# Mutational analysis of a minibinder against a Roseivirga DUF4468 protein

The starting design was an 86-residue helical minibinder whose fourth helix lay against strands of its target, a DUF4468 domain-containing protein from Roseivirga. All structures and binding effects described here were computed, and confirming them would take experiments.

Target sequence, possibly one domain of the protein: MIMNRNILYVCCILLLSFSGVSKAQSSSYPQIQKLLNQTKGQRLIKDMFENESLVSQSITVNSFTIVKKDKDLGQLETRYYDVPWEDKFRVGCADVKHNKKLIECDFYFEKDFKYTLKWLNDNDEATEHKTSIISVYLIKKDKNRDEFFDQIRPFRSN

Starting binder: MSEEDLKIISEAVKEVTELREQGASAEEMAEVLMEYFKQFDEADPNASRAKKRMKRNAIMSQLAGVFEPGEMISLGKEVVLLLQAQ

Predicted starting complex, target first:
């Protein structure tokens, strides 16, 4: 049963990669963005100093930006650059422990890319880092989850 | 909480408080705290995220009793930056 899902993804990728690469590339991200917008205000976890919640998540063909709010510290922006969304990646999803309305989907890429961290309530400069992993949050409803995977599916390798 | 965890907490609070008295920046104190957080992880490499958070919060709670609120916000911001960069 699980193998049938993977075979379906491979077949879909092959069909789209020949004729639909340029079309799927530009139209998929606005629909994904609409799903991401539904997470605004959702609580993630209590970590470090207490309350953390989602302010926004933004995606483009080569980037991802997430802003989280800490009740006491302010808004922390994480901005990822040159994200290889259209290259091979693995994805795994799990429920958010402190908010059952959310799922967290971790994307594992084969190469590193730059990201920055910045407290938006300060004038301090951003700090620069590298990673190959991005965590994305969605509202846990079958319709939203199915739509997200339909939009990202052509680029998923497994 | 283990006896080793309590020792790490006591040492961290003492060293960071001494750094504050010497005029260290929030960034400098946060870097020192990260080394103590690493000691927790090395002592219990299979600890859950919740358990790791509890140990870090134990140190930060004791520092909050010593530091002014503005100092704690500055220190907390630096610690979060370093944790997120891991």
């Amino acid at each position: 049963m699980i193998m049938n899902r993977n075979i379906l993804y491979v077949c879909c990728i092959l069909l789209l990669s020949f004729s639909g690469v340029s079309k799927a590339q530009s139209s998929s991200y606005p629909q994904i963005q609409k799903l991401l917008n539904q997470t605004k205000g959702q609580r993630l976890i209590k970590d470090m100093f207490e309350n953390e919640s989602l302010v926004s998540q933004s995606i483009t063909v080569n980037s991802f930006t997430i802003v989280k709010k800490d009740k006491d510290l302010g808004q922390l922006e994480t901005r990822y650059y040159d994200v290889p969304w259209e290259d091979k990646f693995r994805v795994g999803c799990a429920d958010v422990k402190h908010n059952k309305k959310l799922i967290e989907c971790d994307f594992y890429f084969e190469k590193d890319f730059k990201y920055t961290l910045k407290w938006l309530n300060d004038n301090d400069e951003a700090t620069e880092h590298k990673t190959s992993i991005i965590s994305v949050y969605l509202i846990k409803k079958d319709k939203n989850r199915d739509e997200f995977f339909d939009q990202i599916r052509p680029f998923r390798s497994n | 909480m283990s006896e080793e965890d309590l020792k790490i907490i006591s040492e961290a609070v003492k060293e960071v408080t001494e750094l504050r008295e010497q005029g260290a920046s929030a960034e400098e104190m946060a870097e020192v705290l990260m080394e103590y957080f690493k000691q927790f992880d090395e002592a219990d490499p299979n600890a859950s995220r919740a358990k790791k958070r509890m140990k870090r919060n134990a140190i930060m709670s004791q520092l909050a009793g010593v530091f002014e609120p503005g100092e704690m916000i500055s220190l907390g911001k630096e610690v979060v930056l370093l944790l997120q960069a891991q």

Binder Lys77 rested against target Leu73 and Trp119, with a backbone hydrogen bond to Trp119 and a salt bridge to Asp122. Binder Val80 and Leu81 also met target Trp119, and Leu81 reached Leu117. Further along, binder Gln84 touched target Leu76 and Leu117 and made a backbone hydrogen bond to Tyr115, while binder Ala85 met target His129.

## Helix 4 and the surrounding scaffold

Each variant was made from, and compared with, the incumbent, the best design so far. The first, S25T, altered a binder loop serine with no stable target contact. It ranked about the same, and the threonine also stayed clear of the target.

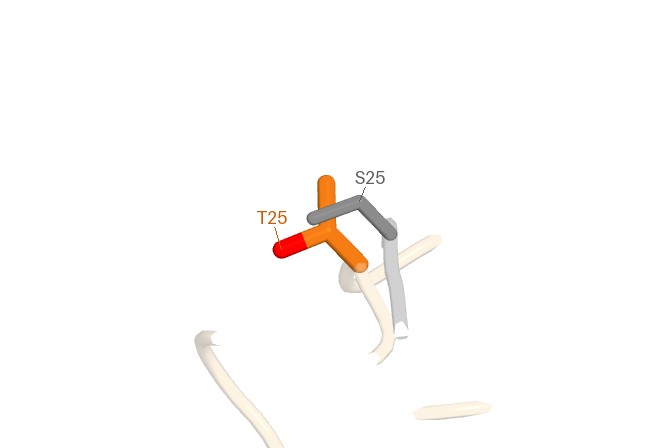
S25T, with the old side chain gray and the new one orange; target residues, blue in close-ups, are too distant to appear here. Throughout, dashed lines are the polar contacts of just the one model drawn; the text follows the consensus of the predictions, so the two can differ.

I73V and L83A shortened two helix 4 residues: Ile73, which grazed target Asp72 and Leu73, and Leu83, which had no lasting contact. Predicted binding was essentially unchanged. Val73 still brushed target Leu73, Ala83 met target Met48, and binder Arg49 reached target Lys46, but the added contacts brought no net benefit.

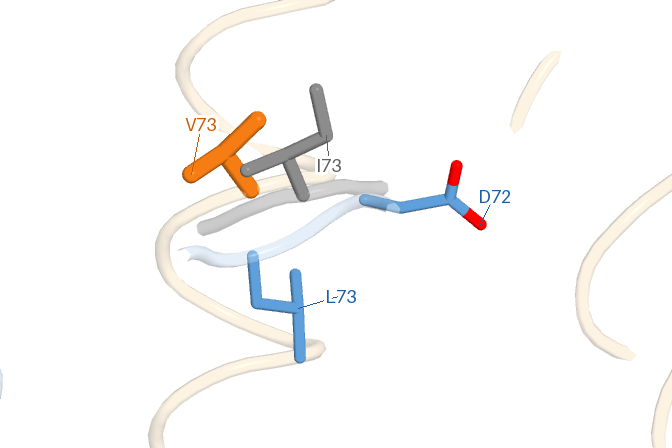
I73V beside target Asp72 and Leu73.

R53D reversed the charge of a helix 3 arginine lightly touching target Asp47 and His98, while V80W enlarged the valine against target Trp119. The variant ranked far worse and could not be placed reliably on the target. Repulsion from Asp47, crowding by the new indole ring, or both may have been responsible.

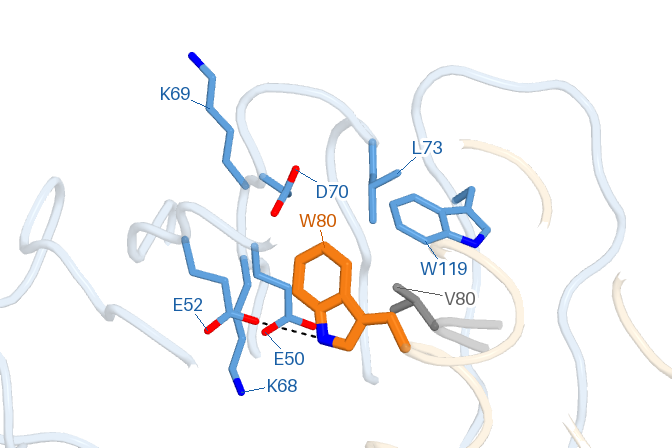
V80W among target residues including Glu52, Leu73 and Trp119.

The next variant combined N57M, V79L and L81F. Binder Asn57 had skimmed target Phe49, Val79 had no regular partner, and Leu81 lay on target Leu117 and Trp119. Together the mutations were predicted to diminish binding greatly. No dependable binding arrangement emerged; the rigid phenyl ring may have fitted poorly at position 81, though its effect was not isolated.

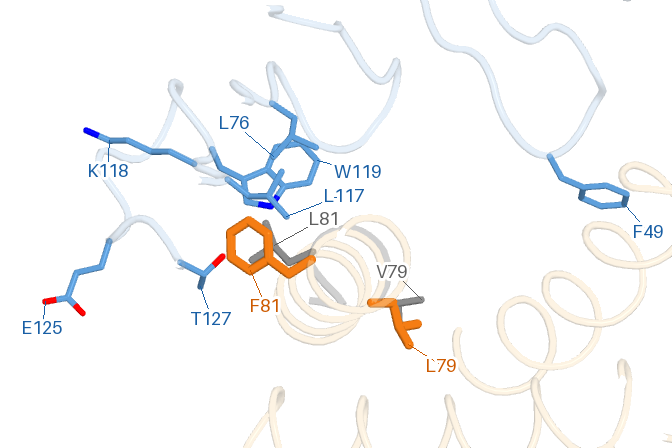
L81F and V79L with target residues including Phe49, Leu117 and Trp119.

E31D shortened a helix 2 glutamate outside the interface. The ranking hardly moved, as suited a mutation that kept the charge and made no new contact.

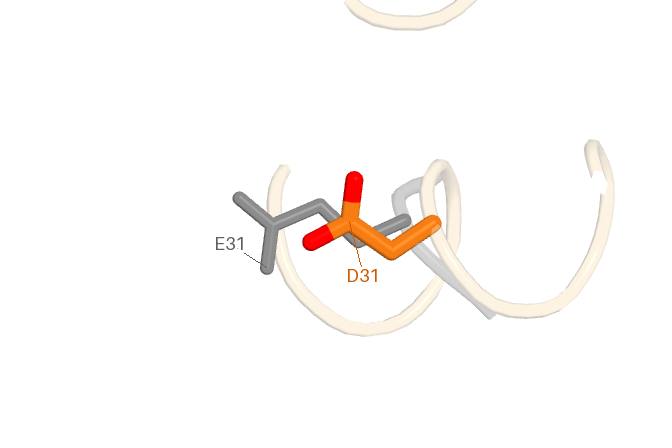
E31D, with no target residue near enough to draw.

M29I in helix 2 and E78Q in helix 4 also replaced residues without persistent target contacts. This pair ranked better and became the incumbent. Neither new side chain engaged the target, so the contacts did not explain the gain.

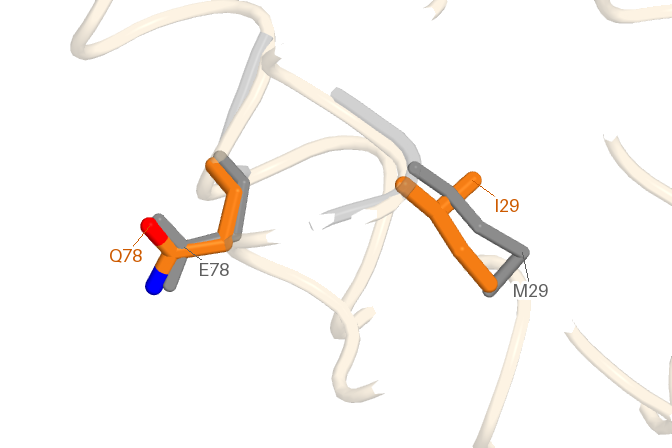
M29I and E78Q, with no target residue within drawing range.

I73L changed the isoleucine grazing target Leu73, and K77V removed the lysine that engaged target Leu73, Trp119 and Asp122. The combination was expected to hurt binding severely, and it left the binder's position uncertain. Valine has neither the reach nor the charge for the salt bridge, a plausible cause.

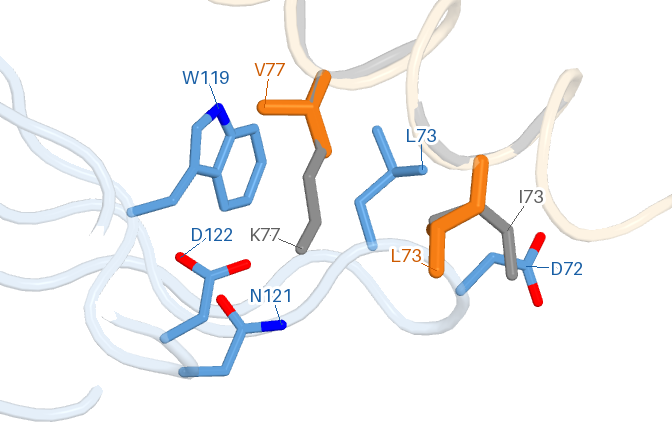
K77V and I73L laid onto the earlier pose, near target Leu73, Trp119 and Asp122.

G76Q added a side chain where a helix 4 glycine had only marginal contact with target Leu73. It ranked level with the incumbent and was not retained. The binder shifted: Gln76 settled on target Phe49 and Leu73, Val80 on target Phe49, and Met60 on target Met48. Binder Arg53 traded its salt bridge with target Asp47 for simple packing and left Glu50, while binder Asn57 left target Phe49. The gains and losses apparently cancelled.

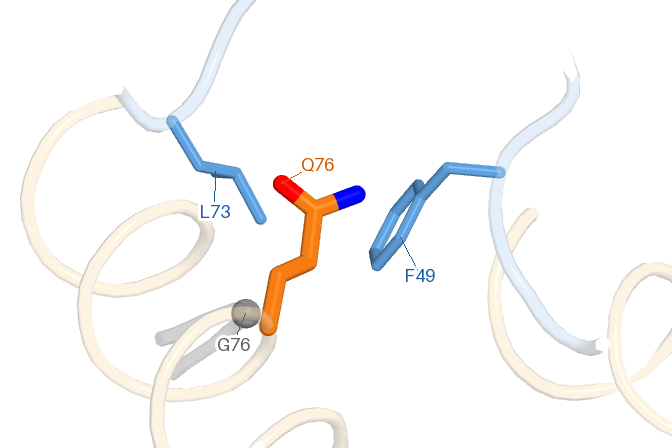
G76Q beside target Phe49 and Leu73.

V80W and A85W put tryptophans where valine had met target Trp119 and alanine had met target His129. Predicted binding fell sharply, with no trustworthy model of the complex. This second loss involving V80W suggested limited room at position 80, although each came with another mutation.

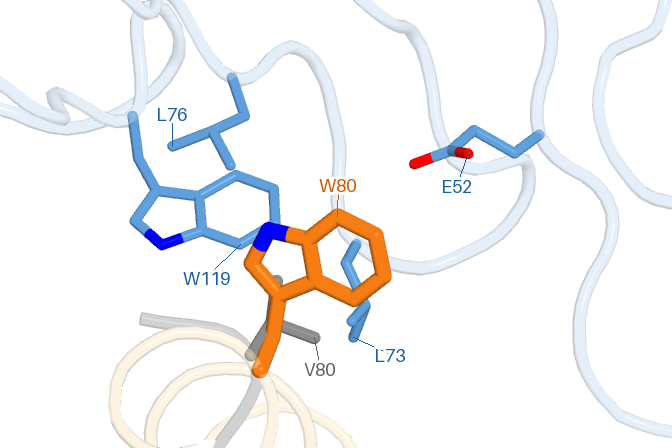
V80W near target Glu52, Leu73, Leu76 and Trp119.

G76Q, at the glycine bordering target Leu73, was then paired with L81W, at the leucine on target Leu117 and Trp119. The result ranked far worse and had no well-defined placement. Because G76Q alone had been neutral, the likely cause was the bulk of Trp81, by itself or together with the glutamine.

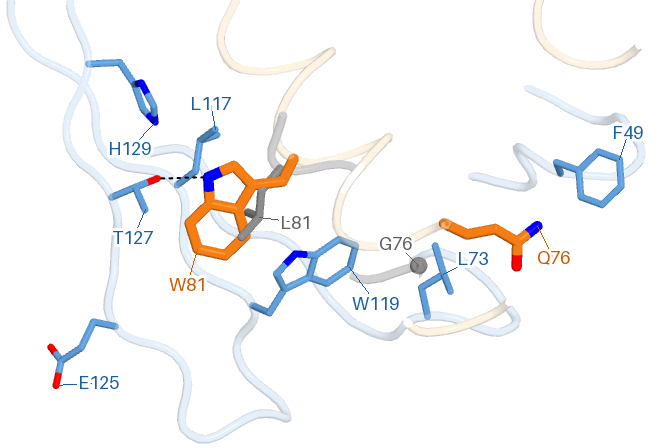
L81W and G76Q with target residues including Phe49, Leu73, Leu117 and Trp119.

## Helices 3 and 4 around target Phe49

N57M replaced an asparagine that now rested on target Phe49, and I73L replaced the isoleucine just touching target Leu73. They were predicted to diminish binding. Met57 kept the Phe49 contact and binder Leu73 sat more fully against target Leu73, so the contacts offered no clear reason for the loss.

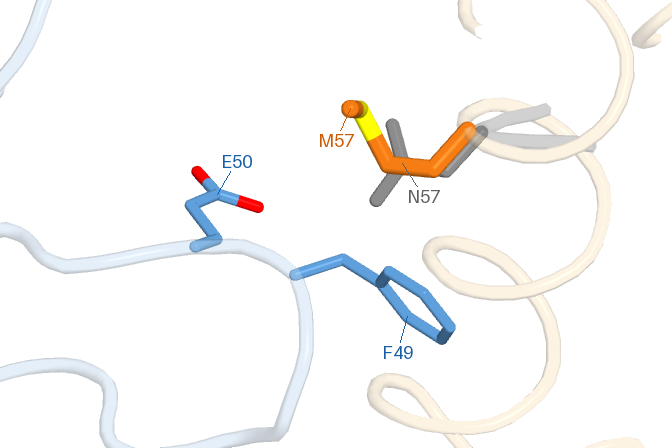
N57M beside target Phe49 and Glu50.

E21D, A50D and V80T came together. Binder Glu21 in helix 1 and Ala50 in helix 3 had no consistent partners, whereas Val80 lay against target Trp119. The set was predicted to boost binding and was carried forward. Asp21 remained unengaged, and Thr80, similar in size to valine, preserved the Trp119 contact. Binder Asp50 packed against target Lys97 and formed a salt bridge with it. Elsewhere on helix 3, Arg49 gained a salt bridge to target Glu104, and Arg53 and Asn57 gained hydrogen bonds to target His98 and Asp47, respectively. This polar network may have secured the helix, but no single mutation could be credited.

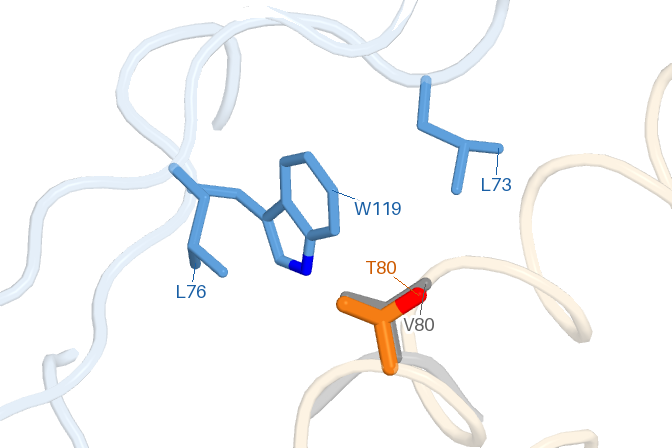
V80T with target Leu73, Leu76 and Trp119.

M60D, I73L and T80F altered a methionine at the edge of target Phe49, an isoleucine now seated on target Leu73, and the threonine on target Trp119. The variant ranked far below the incumbent, without a credible bound arrangement. Another aromatic group at position 80 may have crowded the interface, and a charge beside Phe49 may also have been costly.

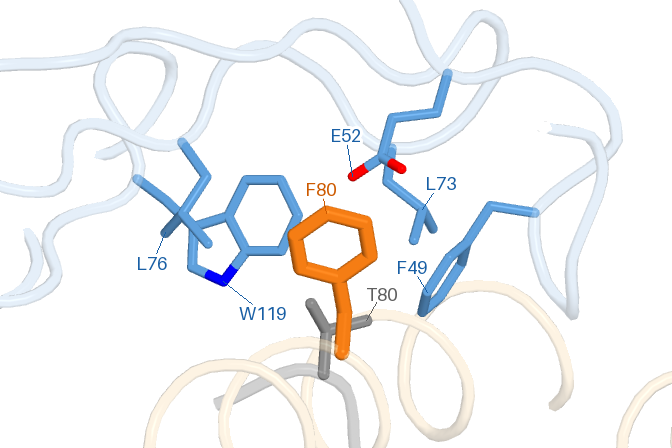
T80F among target residues including Phe49, Leu73 and Trp119.

S61A removed the hydroxyl from a helix 3 serine that had no sustained target contact. It was expected to help, and the variant became the incumbent. Ala61 lay against target Phe49, while binder Asn57 gained contact with target Glu50 and lost its hydrogen bond to Asp47. A small nonpolar group probably suited the aromatic ring better than a hydroxyl did.

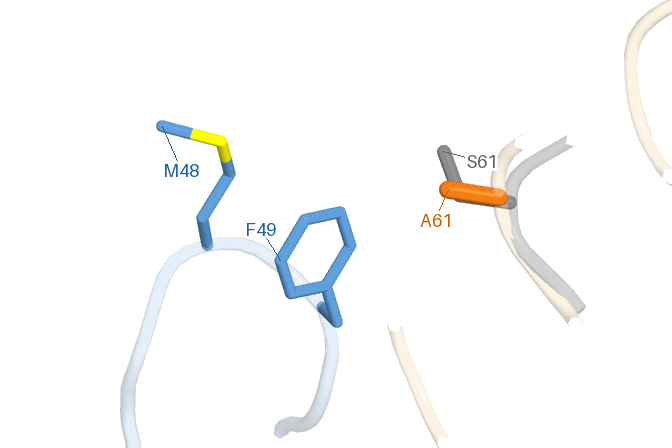
S61A beside target Met48 and Phe49.

## The polar contacts of helix 4

M54Y changed a helix 3 methionine without a stable target partner, and K77F replaced the lysine spanning target Leu73, Trp119 and Asp122. A large drop in binding was predicted, and the binder's placement became unreliable. Phenylalanine could offer packing but no salt bridge, which may explain the drop, though Tyr54 could have contributed.

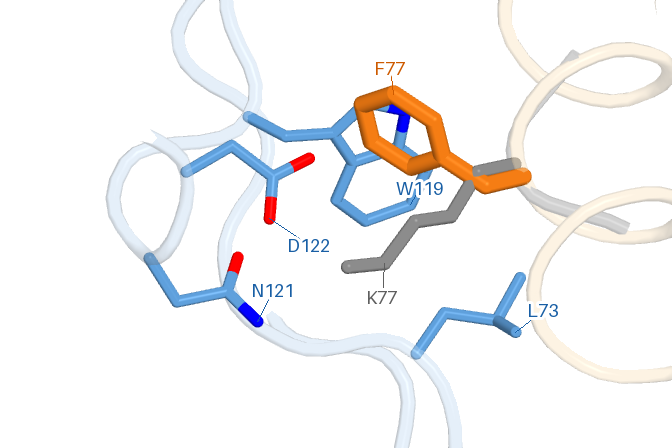
K77F laid onto the earlier pose, near target Leu73, Trp119, Asn121 and Asp122.

K77A truncated the same lysine, while Q84E added charge at the glutamine that touched target Leu117 and made a backbone hydrogen bond to Tyr115. This variant ranked far worse. No convincing complex was obtained, perhaps because alanine gave up both the lysine's charge and its long packing surface, or because glutamate was unfavorable beside Leu117.

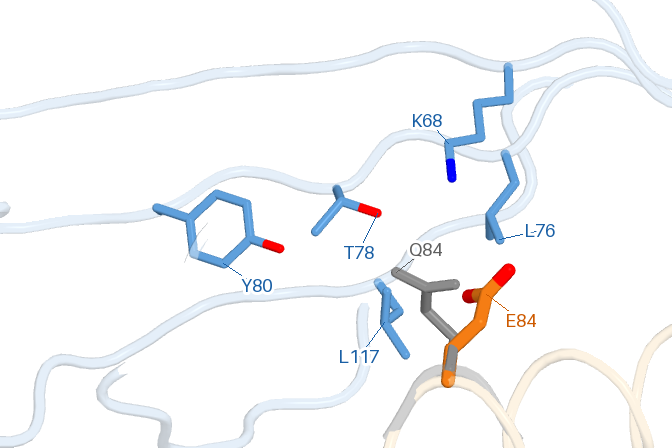
Q84E laid onto the earlier pose, near target residues including Leu76, Thr78 and Leu117.

K77T and Q84L exchanged that lysine by target Trp119 and that glutamine by target Leu117 for a short polar residue and a hydrophobic one. They were expected to hurt binding greatly, and the bound orientation was again unresolved. Every variant lacking Lys77 had fared similarly, which implicated the lysine, although it was never mutated alone.

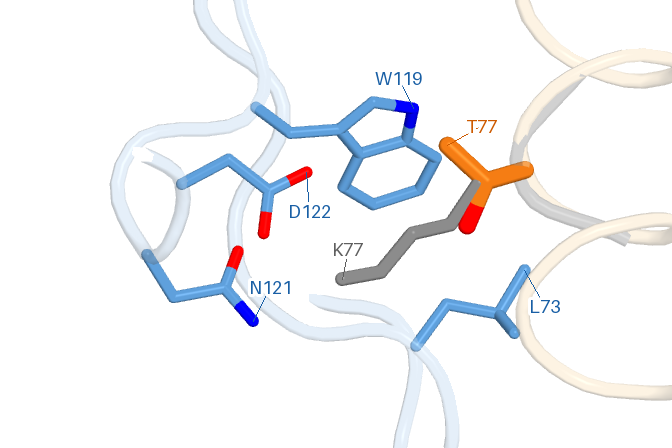
K77T laid onto the earlier pose, near target Leu73, Trp119, Asn121 and Asp122.

## The whole interface

The best design carried E21D, M29I, A50D, S61A, E78Q and V80T. It ranked far better than the start, and its interface was predicted with moderate confidence.

Final binder: MSEEDLKIISEAVKEVTELRDQGASAEEIAEVLMEYFKQFDEADPNASRDKKRMKRNAIMAQLAGVFEPGEMISLGKQVTLLLQAQ

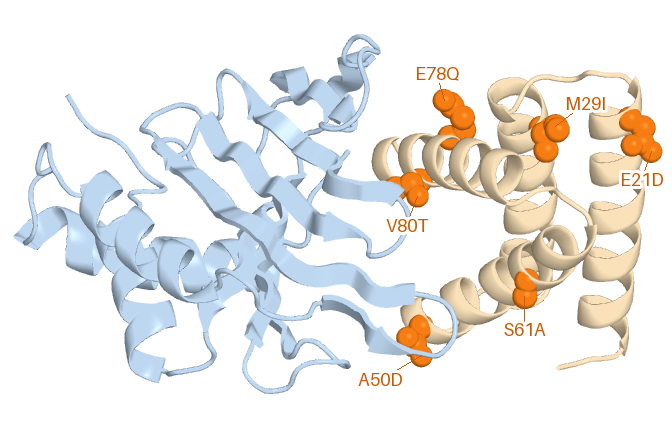
The final complex, with the target pale blue, the binder pale orange and the side chains that differ from the start as orange spheres.

The predictions favored a binder that engaged the target through two helices. On helix 4, they favored lysine at 77, whose long chain lay along target Leu73 and Trp119 while its charge paired with Asp122. Around it, the best design had a compact threonine at 80 and kept Ile73, Leu81, Gln84 and Ala85. On helix 3, the predictions favored alanine at 61 and retained asparagine at 57, both against target Phe49. They also favored complementary charges: binder Arg49 with target Glu104, binder Asp50 with target Lys97, and binder Arg53 with target Asp47 and Glu50.

The changes to avoid, all inferred from combined mutations, were replacing binder Lys77, placing large aromatic residues at 80 or 81, and possibly introducing acids at 53 or 60. Extra packing did not by itself ensure better predicted binding; modestly sized side chains on the hydrophobic surface, with matched charges beside it, fared best.